# Substitutions in a minibinder against a Tsukamurella histidine phosphatase family protein

The target was a histidine phosphatase family protein from Tsukamurella.

Target sequence: MTVLALMRHGEAGMSIPDEVRPITENGRYQARRSAEWLAEQGLEPDHALVSFARRTVETFHATGLRCPMTATEELYECPGRRVLDEINGVPGDVPVLLVVAHFPGLPEAAAELDPRAELPGFSPGTVVLLDLDDGPATPGSGRLRAWFTP

Starting binder sequence: MDEEFLKKVEALRKFTLKDYVKSKKSDEYTRAKYRLIDYALDALELYAHHPVTEEERELLEAILKELDKYKDDEVVKPLMKVIREKLESSKQ

All structures and effects on binding were predicted by computer, not measured.

## Tyr39 to His

For the Tyr39 to His mutant, predicted binding to the target was essentially unchanged. Tyr39, in the binder's second helix, lay against the target's Met14, and histidine did the same. Either flat ring could apparently cover the flexible, nonpolar methionine side chain. The starting design remained the reference, the best design so far and the basis for the next substitution.

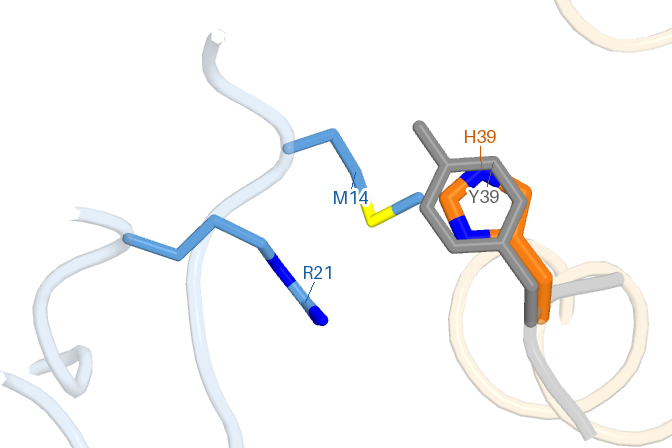
Tyr39 to His beside the target's Met14 and Arg21, with the old side chain in gray, the new one in orange and target residues in blue. Each close-up shows one of several predicted models, with close polar atoms joined by dashes; the discussion ignores those that don't recur across predictions.

## Arg35 to Ala

Carrying Arg35 to Ala, the binder was expected to attach less firmly. From the second helix, Arg35 had rested against the target's Glu77 and hydrogen-bonded to its backbone. Alanine, short and without a side-chain donor, made no lasting contact. A new contact between the binder's Glu45 and the target's Pro124 seemingly did not compensate, and Arg35 was kept.

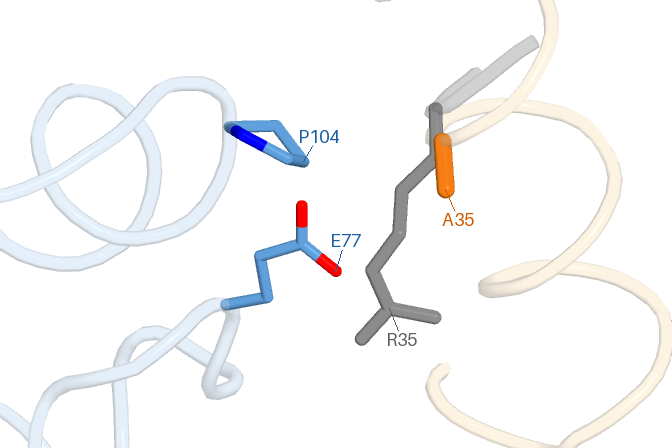
Arg35 to Ala, with the target's Glu77 and Pro104.

## Asp2 to Ser

The binder with Asp2 to Ser outbound the reference in the prediction. Neither residue, at the start of the first helix, had a stable contact with the target, so the interface did not explain the gain. This mutant became the reference.

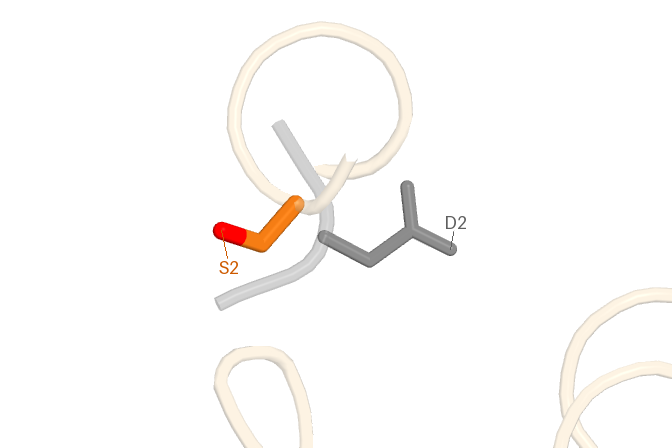
Asp2 to Ser, with no target residue near enough to be drawn.

## Met80 to Ile

With Met80 to Ile in place, the modelled binder appeared to underperform the reference. Position 80, in the fourth helix, made no persistent target contact with either side chain. Elsewhere the binder's Arg35 picked up its hydrogen bond to the backbone of the target's Glu77, which hardly explained a loss. Branched isoleucine may have suited the binder's own fold less well than flexible methionine, which was retained.

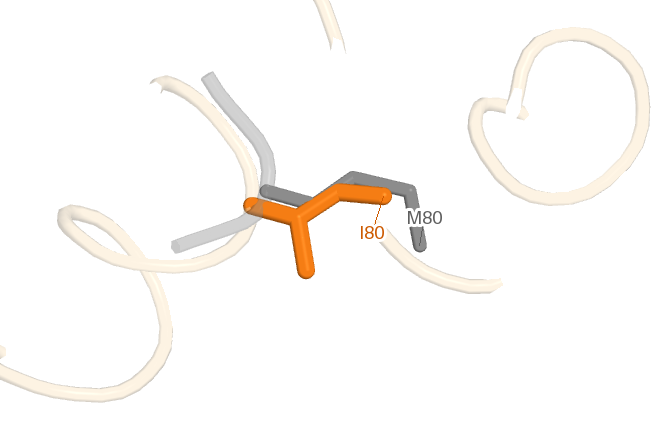
Met80 to Ile, with no target residue within drawing range.

## Glu45 to Asp

Tighter binding was computed for Glu45 to Asp. Glu45, in the second helix, had only grazed the target's Glu11, Ser123 and Pro124, whereas aspartate settled against Pro124. The binder's Thr16 also gained contact with the target's Phe103. With the same charge on a shorter side chain, aspartate probably fitted this spot more snugly. The substitution was carried forward.

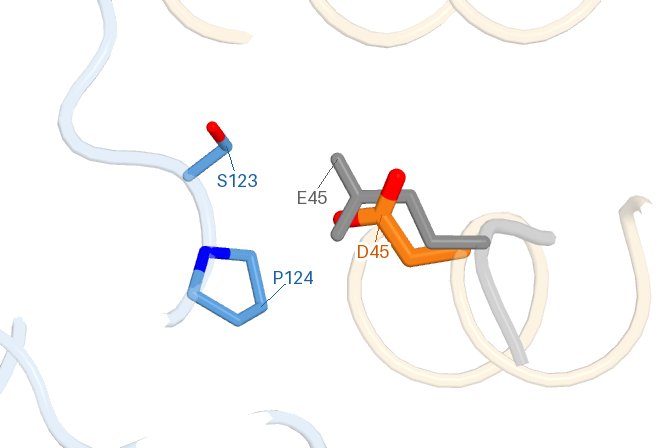
Glu45 to Asp, with the target's Ser123 and Pro124.

## Asp38 to Gln

In terms of predicted binding, Asp38 to Gln made the binder far inferior to the reference. Asp38, in the second helix, had formed a salt bridge with the target's Arg8 while touching Phe103. Neutral glutamine kept only the Phe103 contact.

The binder's Val21 gained contact with the target's Ala111, but its Thr16 left Phe103, its Lys25 lost a salt bridge to Glu108, and its Tyr39 lost a hydrogen bond to the Met14 backbone. The charge pair with Arg8 thus seemed to help seat the whole binder, and Asp38 stayed.

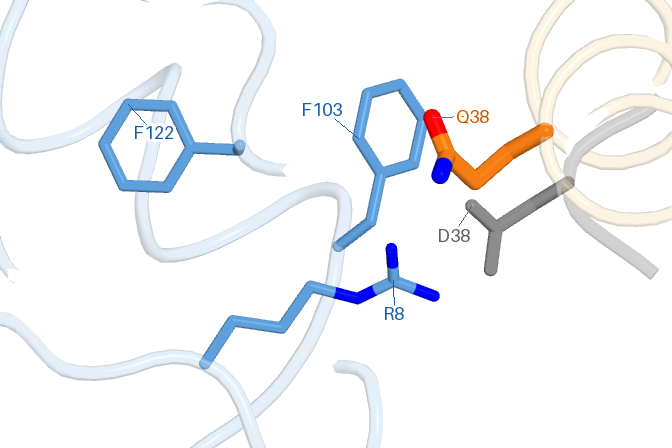
Asp38 to Gln, with the target's Arg8, Phe103 and Phe122.

## Thr16 to Ile

For the Thr16 to Ile mutant, modelled binding deteriorated. Thr16, in the first helix, had leaned on the target's Phe103, but isoleucine found no steady partner despite being more hydrophobic. The binder's Lys25 lost its salt bridge to the target's Glu108, while its Tyr39 and Asp42 lost a hydrogen bond and a packing contact, respectively, with Met14. The larger side chain may have shifted the binder, and it was not adopted.

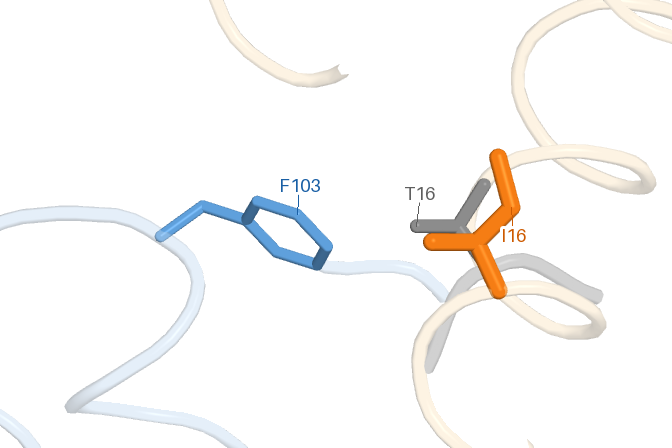
Thr16 to Ile, with the target's Phe103.

## Tyr20 to Val

Carrying Tyr20 to Val, the binder was predicted to attach about as firmly as the reference. Tyr20, in the first helix, had covered the target's Phe103, Pro104 and Glu108 and hydrogen-bonded to Glu108. Valine preserved the packing without that bond.

The binder's Val21, Arg31 and Tyr34 gained contacts with the target's Ala111, Pro79 and Pro104, respectively. Meanwhile its Glu10 and Arg13 let go of the target's Gly121, and its Lys25 lost the Glu108 salt bridge. These shifts may have balanced out, and the reference kept tyrosine.

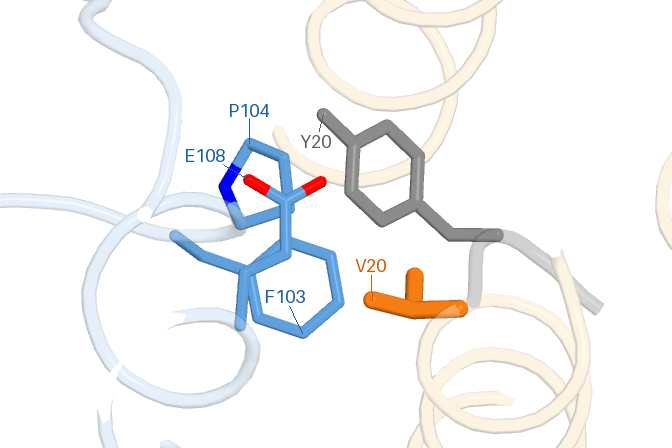
Tyr20 to Val, with the target's Phe103, Pro104 and Glu108.

## Glu10 to Asp

The binder with Glu10 to Asp fell short of the reference in predicted binding. Glu10 had reached from the first helix to hydrogen-bond with the backbone of the target's Gly121. Aspartate merely brushed Gly121 and Ser123. The shortening that had helped at position 45 probably left this carboxylate out of reach of its partner, and Glu10 remained.

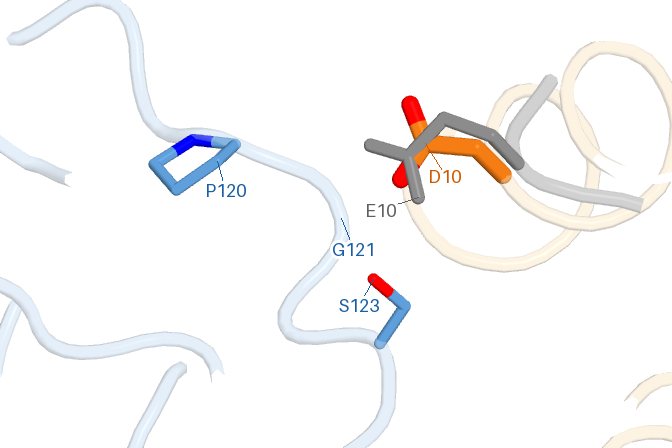
Glu10 to Asp, with the target's Pro120, Gly121 and Ser123.

## Asp45 to Pro

With Asp45 to Pro in place, the binder appeared much weaker than the reference in the model. Proline gave up aspartate's contact with the target's Pro124 and only skimmed Glu11. The binder's Glu10 and Tyr39 lost their hydrogen bonds to the target's backbone, and its Lys25 lost the salt bridge to Glu108. Proline lacks the amide hydrogen used in helical hydrogen bonding, so it may have distorted the second helix. Asp45 was kept.

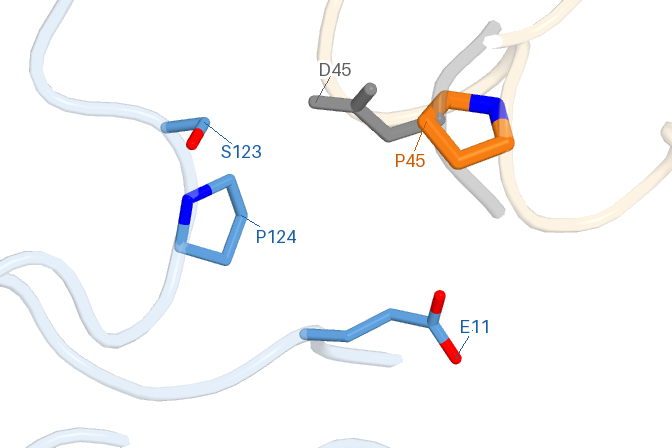
Asp45 to Pro, with the target's Glu11, Ser123 and Pro124.

## Leu46 to Thr

The calculation gave tighter binding for Leu46 to Thr. Leu46, in the second helix, had lain across the target's Glu11, Gly13 and Met14. Threonine kept the Glu11 contact and hydrogen-bonded to the backbone of Ala12. The binder's Tyr47 now met Met14, and its His49 formed a hydrogen bond with Glu11. A small hydroxyl-bearing residue likely suited this loop's accessible backbone and let its neighbors approach. This mutant became the reference.

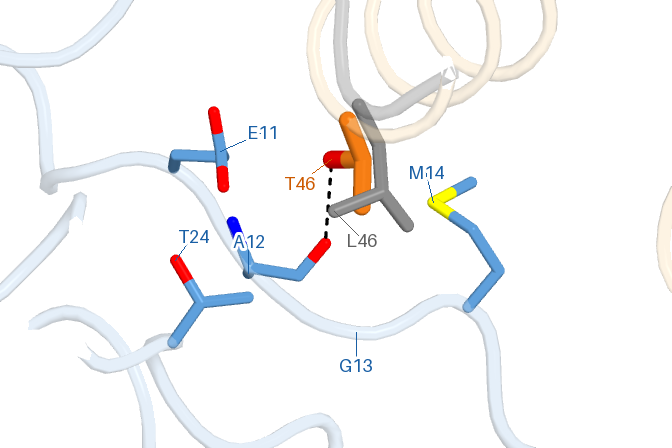
Leu46 to Thr, with the target's Glu11, Ala12, Gly13, Met14 and Thr24.

## Leu17 to Phe

Leu17 to Phe left the binder far below the reference in expected binding. Leu17, in the first helix, had sat against the target's Pro107 and Leu119. Phenylalanine kept Pro107 but abandoned Leu119 for Phe103, Glu108 and Ala111, while the binder's Glu10 gained packing against the target's Gly121. The ring was perhaps too bulky for leucine's niche, so touching more of the target did not mean fitting it better. The substitution was dropped.

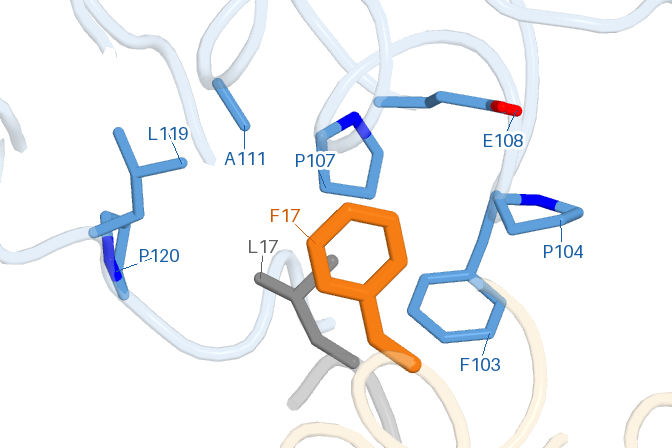
Leu17 to Phe, with the target's Phe103, Pro104, Pro107, Glu108, Ala111, Leu119 and Pro120.

## Tyr39 to Glu

For the Tyr39 to Glu mutant, predicted binding deteriorated sharply. In the reference, Tyr39 both covered the target's Met14 and hydrogen-bonded to its backbone. The mutant could not be placed reliably on the target, so its contacts were unknown. Since histidine had been tolerated, losing the ring or bringing a negative charge beside Met14 was a plausible cause. Tyr39 stayed.

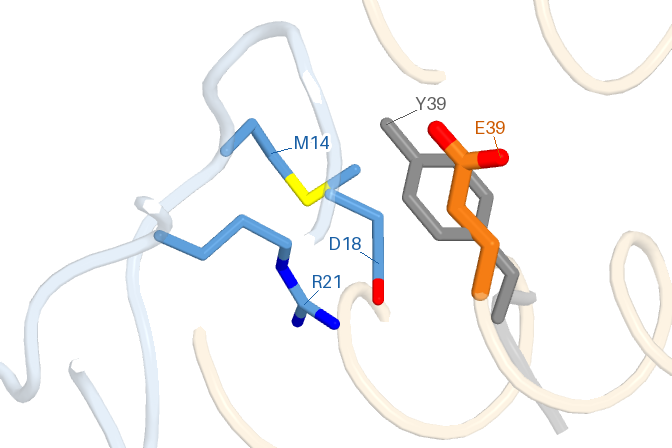
Tyr39 to Glu, with the target's Met14, Asp18 and Arg21.

## Leu17 to Val

Carrying Leu17 to Val, the binder was predicted to attach more firmly. Valine retained leucine's contacts with the target's Pro107 and Leu119 and added Gly121, and the binder's Val21 came against the target's Ala111. Together with the phenylalanine result, this suggested that a compact hydrophobic side chain let the first helix settle better. The mutant became the reference.

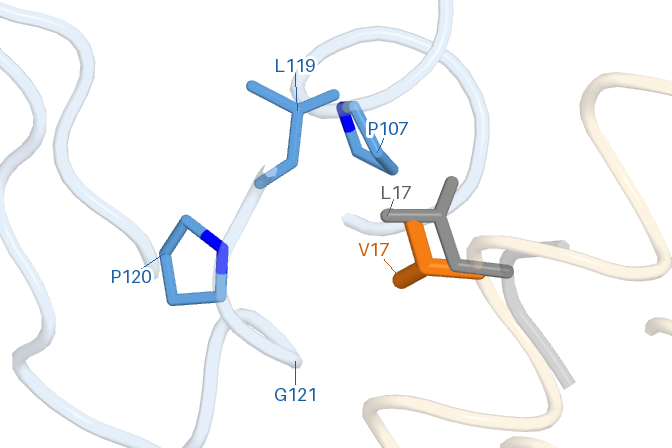
Leu17 to Val, with the target's Pro107, Leu119, Pro120 and Gly121.

## Tyr47 to Arg

The binder with Tyr47 to Arg trailed the reference by a wide margin in the prediction. Tyr47, in the second helix, had pressed against the target's Met14, which arginine scarcely reached. The binder's Asp42 also left Met14, and its Tyr39 and Thr46 lost their hydrogen bonds to the target's backbone. A flexible, charged side chain was probably a poor cover for methionine, loosening the hold on the whole loop. Tyr47 was retained.

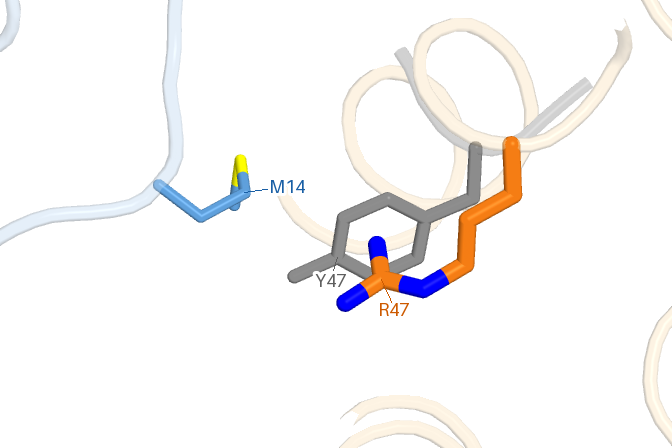
Tyr47 to Arg, with the target's Met14.

## Tyr20 to Ala

With Tyr20 to Ala in place, the computed binder appeared to underperform the reference. Alanine still touched the target's Phe103 but lost Pro104 and Glu108, including the hydrogen bond. The binder's Lys25 no longer rested against Glu108, and its His49 lost the bond to the target's Glu11. Valine had managed without tyrosine's hydroxyl, so the likelier problem was too little bulk to span this patch. The reference was unchanged.

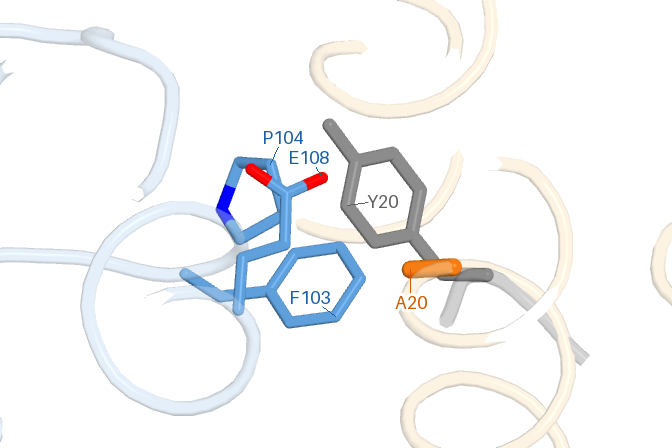
Tyr20 to Ala, with the target's Phe103, Pro104 and Glu108.

## Ala43 to Gly

Computed binding was about the same for Ala43 to Gly. Ala43, in the second helix, had set its methyl group against the target's Met14, while glycine made only marginal contact. The methyl apparently contributed little, perhaps because larger binder residues already surrounded Met14. Alanine was kept.

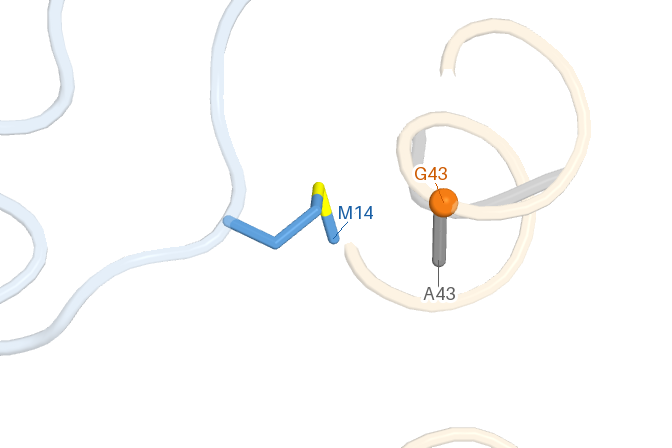
Ala43 to Gly, with the target's Met14.

## The resulting design

The best design overall combined Asp2 to Ser, Glu45 to Asp, Leu46 to Thr and Leu17 to Val. It was predicted to bind far better than the starting design, with a confidently modelled interface.

Final binder sequence: MSEEFLKKVEALRKFTVKDYVKSKKSDEYTRAKYRLIDYALDALDTYAHHPVTEEERELLEAILKELDKYKDDEVVKPLMKVIREKLESSKQ

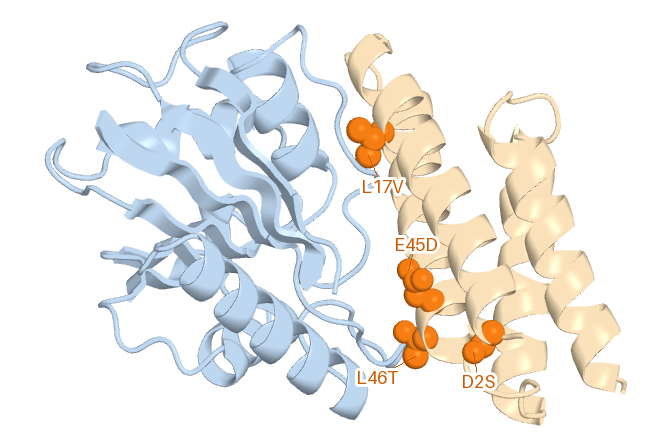
The whole final complex, with the target in pale blue, the binder in pale orange and the side chains that differ from the start as orange spheres.

## What the predictions favored against this target

On the binder's second helix, the predictions favored a negative charge at position 38, paired with the target's Arg8. Asp42 also bridged to the target's Arg8 and Arg21, though it was never varied. The target's Met14 was best served by rings: tyrosine or histidine at binder position 39 and tyrosine at 47. Short polar residues suited positions 45 and 46, with aspartate against the target's Pro124 and threonine bonded to its Ala12 backbone. Arginine was preferred to alanine at position 35.

On the first helix, fit appeared to matter more than size. The predictions favored compact valine at position 17, against the target's Pro107 and Leu119, and threonine at 16, beside Phe103. Position 20 needed enough bulk to span the target's Phe103, Pro104 and Glu108, which tyrosine or valine supplied, and position 10 needed glutamate's reach to the Gly121 backbone. Away from the interface, Ser2 and Met80 were preferred for reasons the contacts did not reveal.

The largest predicted losses marked what to avoid in the binder: a neutral replacement for Asp38, charged residues in place of the rings at 39 and 47, proline at 45, and a bulky aromatic at 17.